Changing a nanobody against an SCP2 domain-containing protein

The target, an SCP2 domain-containing protein from Candidatus Marsarchaeota (possibly one domain of it): MSAFTRIYVTIWLILFVSQTSKLLFPSKEWAQAFTQELEHDQDFKKVASGWAWRVVVRITELPDELAKSFGSKSIGLMLDLLNSKCVECKLVSEKEAAKIPYKLTASYNVWLKVLKQELEPYQALVTGKINLRGDLPRITRFSDAALMIVRAMAKVGCSN

The starting nanobody: QVQLQESGGGLVQAGGSLRLSCAASGRTFGILILGWFRQAPGTEREFVAAIFVGSGSTYYADSVKGRFTISIDKAKNTVYLQMNSLKPEDTAVYYCAALSVSDGRGSKDYWGQGTQVTVSS

This is the structural model for those sequences.
């Protein structure tokens, strides 16, 4: 096999690894990677056991290029969860996100800091940089679940 | 609506121990998370420890795991931080923080005034 063949294989491996290392946030591919992370998260499984959740991660203040692409300055990542498994996880419009009972809301830049591990998930929640919303009877259990969701998001990271 | 008052700070030799207290008052029924943060001069405020009021689950920054313990007395609405094996790098102002929900409007954070901890070599 010639030296040119080895060079091509090496270049292809570098490009393939770069292509698969981390994903753009938010995107369909990112959402898929995140659902896999949650399904294997032991801490989230403990919190979510025996419970059904409809949760939205709301992303506000999208930069102009993403806002143009999505047709809005805000979008949501909906998580329809049953016993920690994602039955349906997808990007949703702001209008659809508003109807989802459990919400984690922050700006695009705050989410990026979390995904790049520049802002600890605990800190983001406790300081209110990520806003929690849900019904009062179950909000205590949701706050534990919210932490596990944000930690799982940080493990997925992003290429942005 | 929520007021937080820290106490227990002071000067301690390296290897020593201190126990911080934070009493919460006001509308405490809605508090979900109580925690401790710290800030040394010239640095950003950093997370130290948190306790989730409902589950009792605790979380710690890597730098303090095994040395610090957070606990809560729900009857007194008081959170504690037991700090053992103190190091000079633990020197900071320690802040108590609470995450609370009110009337379905989402979460809001509250902060104490801080208490100085100084660890000398």
């Amino acid at each position: 096999m010639s030296a040119f063949t080895r060079i091509y294989v090496t270049i292809w491996l570098i490009l393939f690894v770069s292509q698969t290392s981390k994903l753009l946030f938010p995107s369909k591919e990112w959402a898929q990677a995140f659902t896999q992370e949650l399904e294997h998260d032991q801490d989230f499984k403990k919190v979510a056991s025996g419970w059904a959740w409809r949760v939205v991660v709301r992303i506000t203040e999208l930069p102009d290029e993403l806002a143009k692409s999505f047709g809005s300055k805000s979008i949501g990542l909906m998580l329809d969860l049953l016993n920690s498994k994602c039955v349906e996880c997808k990007l949703v419009s702001e209008k659809e996100a508003a109807k989802i009972p459990y919400k984690l809301t922050a700006s695009y830049n705050v989410w990026l800091k979390v995904l790049k591990q520049e802002l600890e998930p605990y800190q983001a929640l406790v300081t209110g940089k990520i806003n929690l919303r849900g019904d009062l009877p179950r909000i205590t259990r949701f706050s534990d679940a919210a932490l596990m969701i944000v930690r799982a998001m940080a493990k997925v990271g992003c290429s942005n | 609506q929520v007021q937080l008052q820290e106490s227990g700070g002071g000067l301690v030799q390296a290897g020593g121990s201190l126990r911080l207290s934070c009493a919460a008052s006001g509308r405490t029924f809605g508090i979900l998370i109580l925690g401790w943060f710290r800030q040394a001069p010239g640095t950003e405020r950093e997370f130290v420890a948190a306790i989730f009021v409902g589950s009792g689950s605790t979380y710690y920054a890597d730098s303090v795991k095994g040395r610090f313990t957070i606990s809560i007395d729900k009857a007194k609405n008081t959170v504690y931080l037991q700090m053992n094996s103190l190091k000079p790098e633990d020197t900071a102002v320690y802040y108590c923080a609470a995450l609370s929900v009110s009337d379905g409007r989402g979460s809001k954070d509250y902060w104490g005034q801080g208490t100085q901890v100084t660890v000398s070599s």

The site on the target has a helical part, including Tyr122, Leu125, Val126, Thr127, Ile139, Thr140, Ser143, Asp144 and Leu147, and a strand running from Asn131 to Arg133. Residues are numbered sequentially along each chain, not by an antibody scheme. Structures and outcomes alike are computed, so each verdict rests on a prediction and not on a measurement. Each mutant is made from, and compared with, the working design: the best so far, initially the starting nanobody.

1. Gly106, in the binder's CDR3, only grazes target Asn131, Leu132 and Arg133. What does Gly106→Tyr do? Result: The change is expected to reduce affinity and is dropped. No reliable pose is predicted for the mutant. A large ring may be hard to accommodate where this loop meets the target strand.

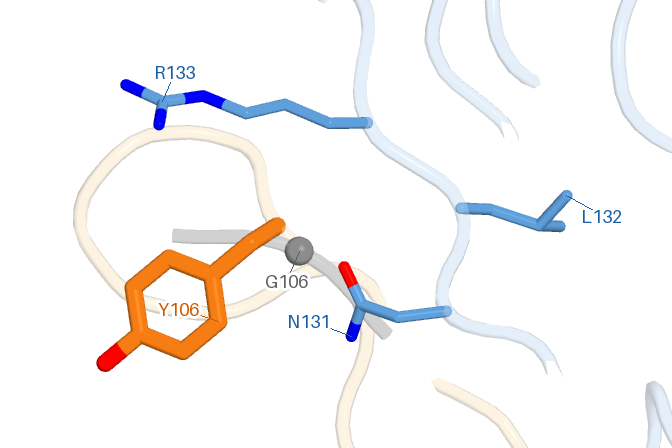
Binder Gly106→Tyr beside target Asn131, Leu132 and Arg133, with the old residue in gray, the new in orange and the target's in blue. The close-ups each come from a single predicted structure, whose polar contacts are dashed; a bond that most other predictions lack is treated as absent in the text.

2. Leu99 of CDR3 rests against target Leu125 and Val126. How does Leu99→Phe fare on this nonpolar patch? Result: Lower affinity is expected, so leucine stays. The binder can no longer be placed with confidence. Phenylalanine matches the patch in chemistry, which suggests that the trouble is its size or rigid shape.

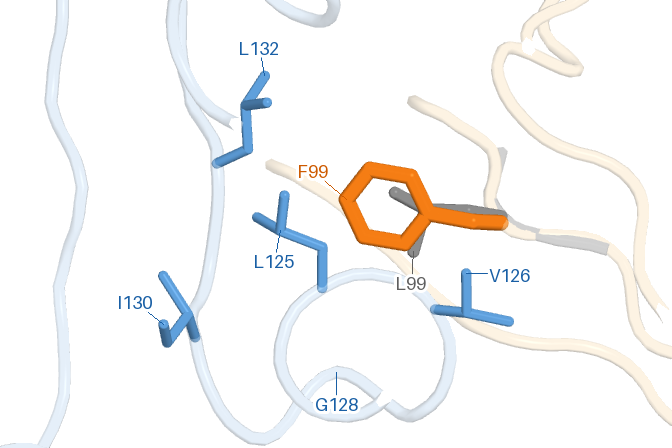
Binder Leu99→Phe with target Leu125, Val126, Gly128, Ile130 and Leu132.

3. Arg105 of CDR3 makes a backbone hydrogen bond to target Arg133. What follows from Arg105→Tyr? Result: This is expected to reduce affinity and is not kept. The pose becomes uncertain. Tyrosine has the same backbone groups to offer, so the original contact does not explain the loss.

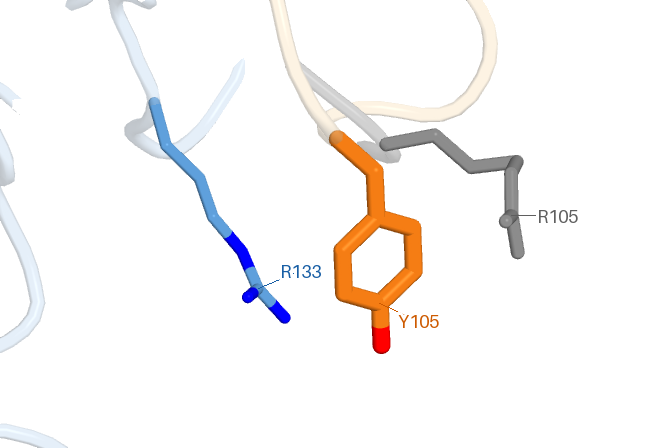
Binder Arg105→Tyr with target Arg133.

4. Return to binder Gly106, with its faint contact with target residues 131 to 133. What about Gly106→Thr? Result: Affinity is expected to stay about the same, and the working design keeps glycine. Threonine also just skims the strand. Contacts shift elsewhere: for example, binder Phe29 meets target Leu136 and binder Arg105 forms a backbone bond with target Gly134, while binder Gly104 loses its bond to target Arg133. The position seems to tolerate a small side chain without profiting from it.

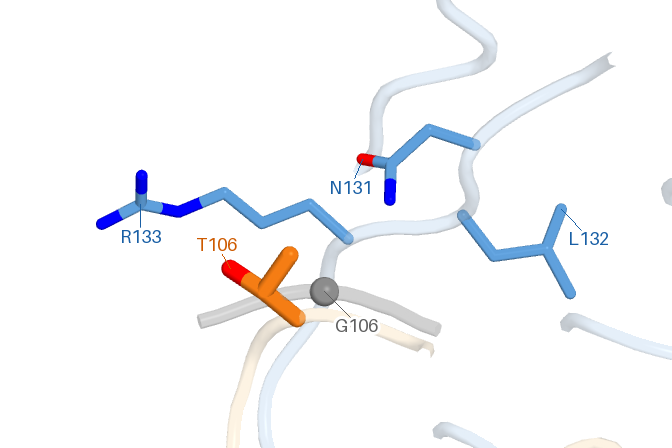
Binder Gly106→Thr with target Asn131, Leu132 and Arg133.

5. Ser107 of CDR3 hydrogen-bonds through its backbone to target Asn131 and Leu132. It also lies against Leu132, and its hydroxyl bonds to that residue's backbone. What happens with Ser107→Asn? Result: Expected affinity falls, and serine is retained. The prediction gives no dependable pose. Asparagine can form hydrogen bonds too, but its longer side chain probably cannot reproduce serine's close fit.

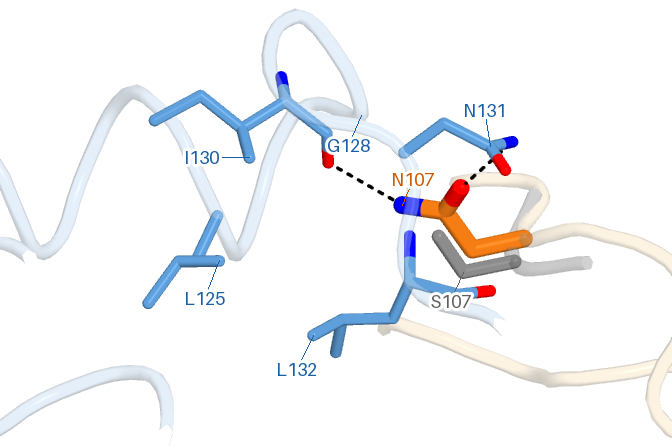
Binder Ser107→Asn with target Leu125, Gly128, Ile130, Asn131 and Leu132.

6. In CDR2, Ser55 forms a hydrogen bond with target Asp144. How does Ser55→Asn compare? Result: It is expected to reduce affinity and is set aside. Where this mutant would sit is unclear. A short hydroxyl may meet the carboxylate at a distance and angle that an amide cannot match.

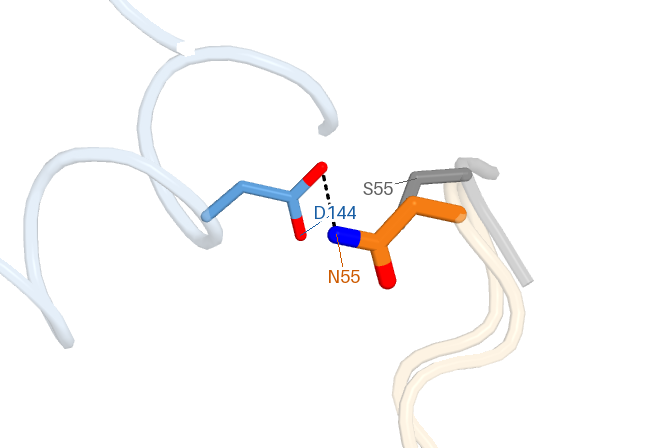
Binder Ser55→Asn with target Asp144.

7. Next door in CDR2, Gly54 brushes target Thr140. What would you predict for Gly54→Ser? Result: A reduction in affinity is expected, so glycine remains. No trustworthy complex emerges, and so faint a contact explains little. The loop may need glycine's backbone freedom, or it may lack room for a side chain.

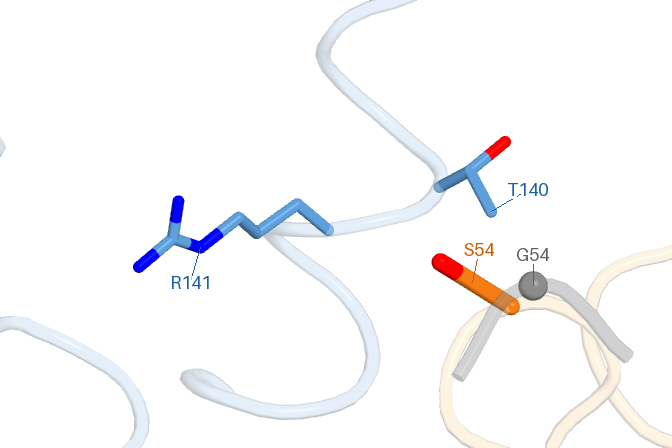
Binder Gly54→Ser with target Thr140 and Arg141.

8. Binder Ser107 still bonds to target Asn131 and Leu132. What does a nonpolar replacement, Ser107→Leu, do? Result: This change is expected to reduce affinity and is discarded. The binder has no well-defined placement. Leucine removes the hydroxyl and, like asparagine, adds bulk, which may keep the two backbones from pairing.

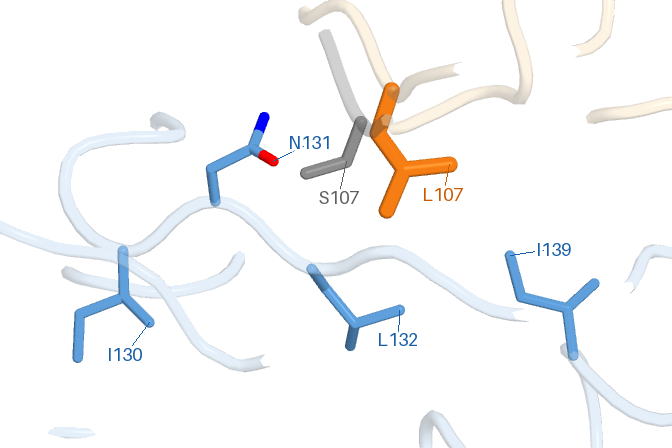
Binder Ser107→Leu with target Ile130, Asn131, Leu132 and Ile139.

9. Asp109, late in CDR3, lies against target Thr127. What is the effect of Asp109→Leu? Result: The change is expected to enhance affinity, and this mutant becomes the working design. Leucine keeps the contact with Thr127. Binder Phe29, Ile33 and Phe47 gain contacts with target Leu136, Leu125 and Val126, respectively, while binder Phe37 leaves target Gln123 and binder Leu99 eases away from target Leu125 and Val126. Aspartate has no hydrogen bond or salt bridge to the target here, so leucine may cover the same spot without the cost of burying a charge.

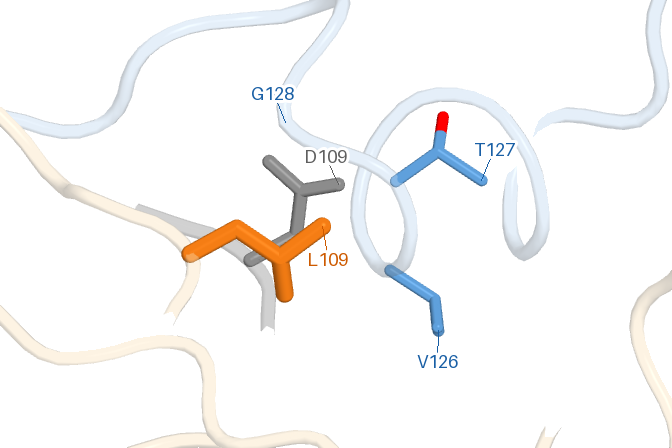
Binder Asp109→Leu with target Val126, Thr127 and Gly128.

10. Phe52 of CDR2 now sits against target Ser143 and Leu147. How does Phe52→Arg fare? Result: It is expected to reduce affinity sharply, and phenylalanine stays. No convincing pose is found. The likely reason is that a flexible, charged side chain is a poor substitute for a broad nonpolar ring beside Leu147.

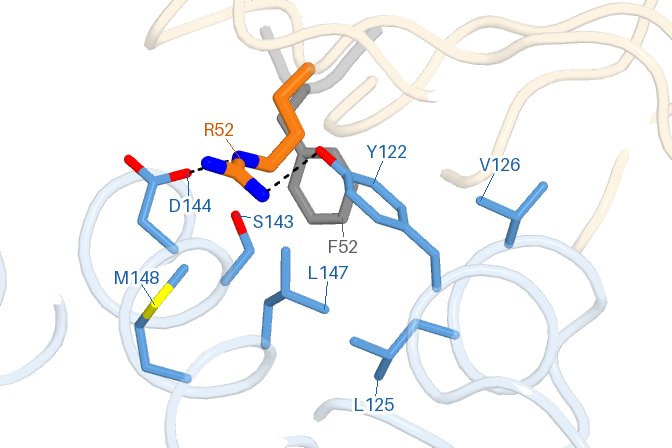
Binder Phe52→Arg with target residues including Leu125, Ser143, Asp144 and Leu147.

11. With Leu109 in place, binder Ser107 keeps its bonds to target Asn131 and Leu132. What does Ser107→Leu do in this background? Result: A large loss of affinity is expected, and the working design stands. Again the pose is unresolved. The apparent need for a small hydroxyl side chain at the strand persists despite the change two residues away.

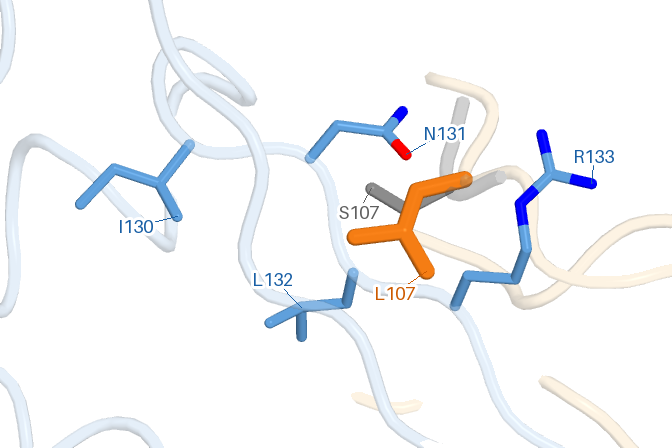
Binder Ser107→Leu, laid onto the earlier design's pose, with target Ile130, Asn131, Leu132 and Arg133.

12. Binder Leu99 now makes only glancing contact with target Leu125, Val126, Gly128 and Leu132. What comes of Leu99→Thr? Result: This is expected to enhance affinity greatly, and Thr99 joins Leu109 in the working design. Threonine forms a hydrogen bond to the backbone of target Val126. Even a nonpolar residue has a polar backbone, and a specific bond to it is plausibly worth more than loose packing. The earlier phenylalanine, larger and without a hydroxyl, could offer no such bond.

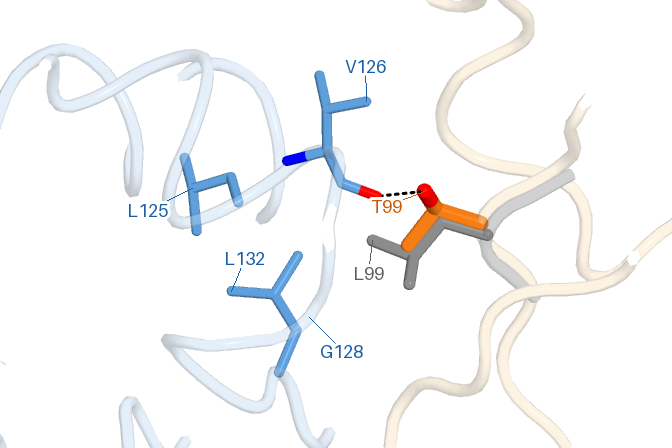
Binder Leu99→Thr with target Leu125, Val126, Gly128 and Leu132.

13. In CDR1, Ile31 scarcely reaches target Thr140. What happens with Ile31→Arg? Result: Affinity is expected to decline, so isoleucine is kept. Arginine makes the same marginal contact, and binder Gly104 loses its backbone hydrogen bond to target Arg133. That loss may contribute, though the contacts do not show how a change in CDR1 would cause it.

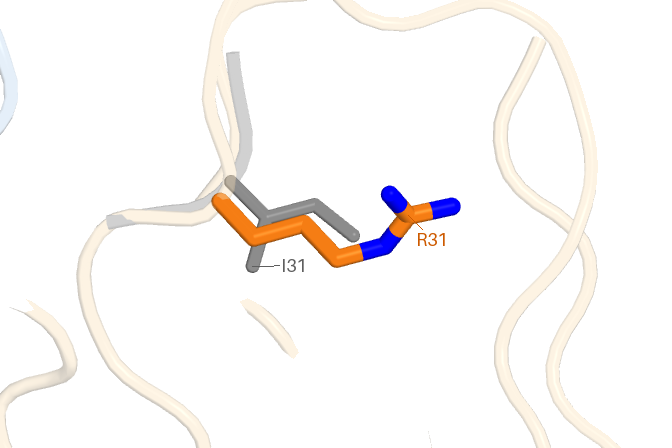
Binder Ile31→Arg, with no target residue near enough to be drawn.

14. Its CDR1 neighbour Leu32 nestles against target Leu132, Ile139 and Ser143. Which way does Leu32→Phe go? Result: Enhanced affinity is expected, and Phe32 is carried forward. The ring keeps those contacts and adds target Thr140, which binder Val53 now meets as well. The larger side chain probably fills the space between the target's strand and helix more completely.

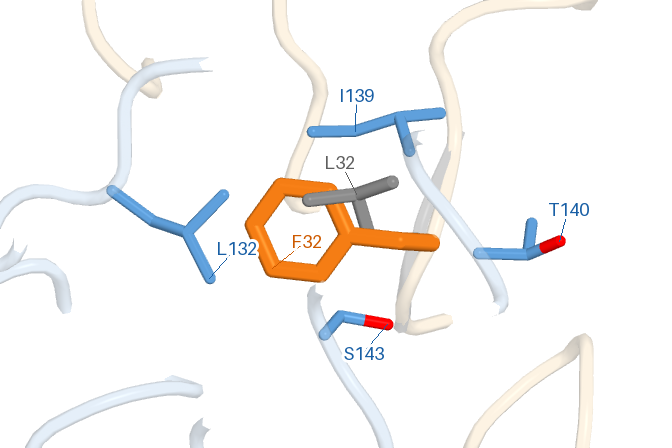
Binder Leu32→Phe with target Leu132, Ile139, Thr140 and Ser143.

15. Binder Arg105 at this stage only skirts target Leu132 and Arg133. What do you expect of Arg105→Lys? Result: Predicted affinity is essentially unchanged, and arginine stays. Lysine has just a light contact with Arg133. Taken with the tyrosine mutant, this suggests that a flexible, positively charged side chain suits the position, though it does little directly at the interface.

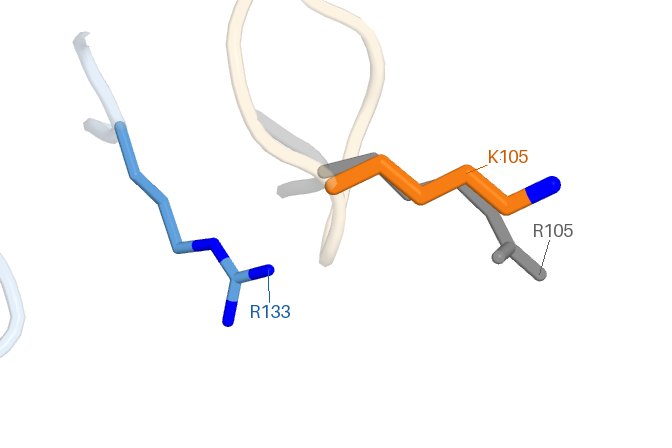
Binder Arg105→Lys with target Arg133.

16. Val53 of CDR2 leans on target Thr140. What does Val53→Pro bring? Result: The change is expected to reduce affinity and is not adopted. Proline makes no consistent contact with the target. Losing the packing against Thr140 is the simplest explanation, although proline's constrained backbone may also reshape the loop.

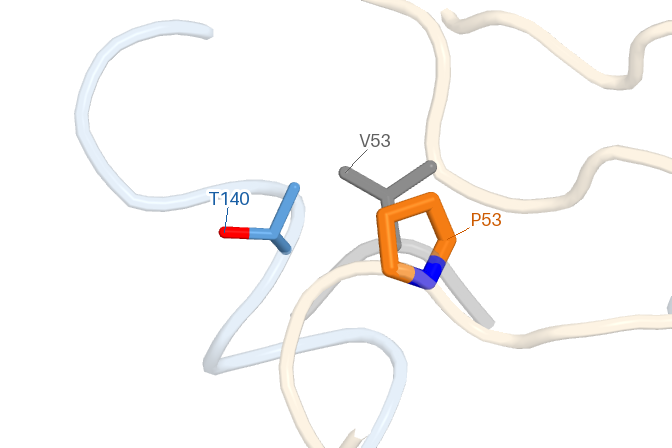
Binder Val53→Pro with target Thr140.

17. Binder Phe52 now contacts target Leu125 and Leu147. How does the smaller, still nonpolar Phe52→Val fare? Result: A steep fall in affinity is expected, and the ring is retained. The complex cannot be modelled with confidence. Since both valine and arginine fare badly, the position probably needs size and nonpolar surface together.

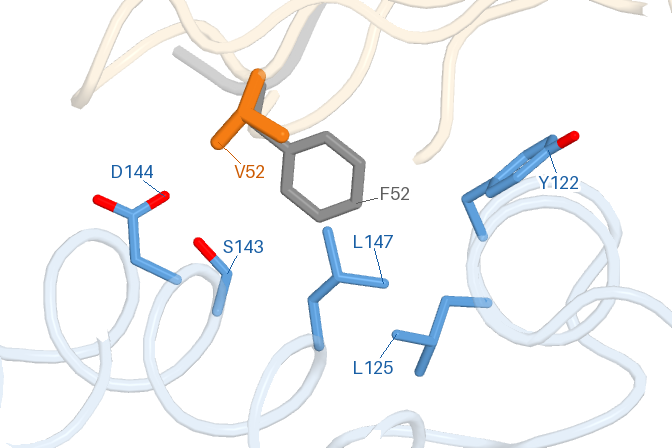
Binder Phe52→Val with target Tyr122, Leu125, Ser143, Asp144 and Leu147.

The best design overall is mutant 14, which carries Asp109→Leu, Leu99→Thr and Leu32→Phe. Its interface is predicted with confidence, and its expected affinity is far higher than that of the starting nanobody.

Its sequence: QVQLQESGGGLVQAGGSLRLSCAASGRTFGIFILGWFRQAPGTEREFVAAIFVGSGSTYYADSVKGRFTISIDKAKNTVYLQMNSLKPEDTAVYYCAATSVSDGRGSKLYWGQGTQVTVSS

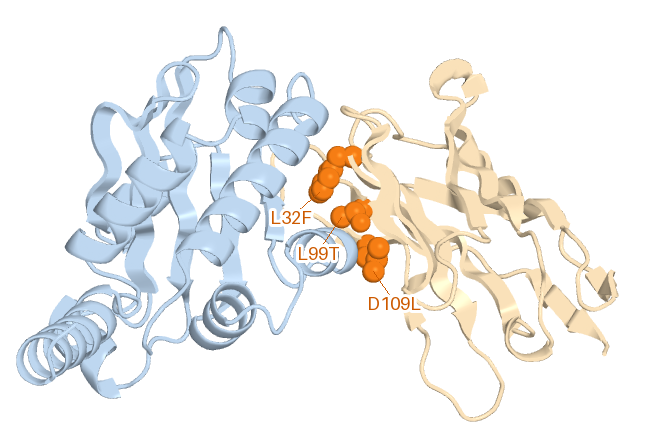
The whole final complex, with the target in pale blue, the binder in pale orange and the side chains that differ from the start as orange spheres.

What, then, does this target want from a binder? Over the helical surface, the predictions favor nonpolar side chains of the right size. Binder Phe52 spans target Leu125 and Leu147, binder Phe32 covers target Leu132, Ile139, Thr140 and Ser143, and leucine is preferred to aspartate at binder position 109, against target Thr127. Binder Val53 adds packing at target Thr140. Binder Ile33, Phe37, Phe47 and Tyr59 complete the cover around target Tyr122, Leu125, Val126 and Leu147, though no mutant tests them.

For hydrogen bonds, the predictions favor small hydroxyl side chains on the binder: Ser107 to the backbone of target Leu132, Thr99 to the backbone of target Val126, and Ser55 to target Asp144. They argue against enlarging these residues, or replacing the ring at binder position 52 with something small or charged. They also disfavor tyrosine at binder positions 105 and 106, serine at 54, proline at 53 and arginine at 31, a reminder that a residue with little target contact is not necessarily free to change.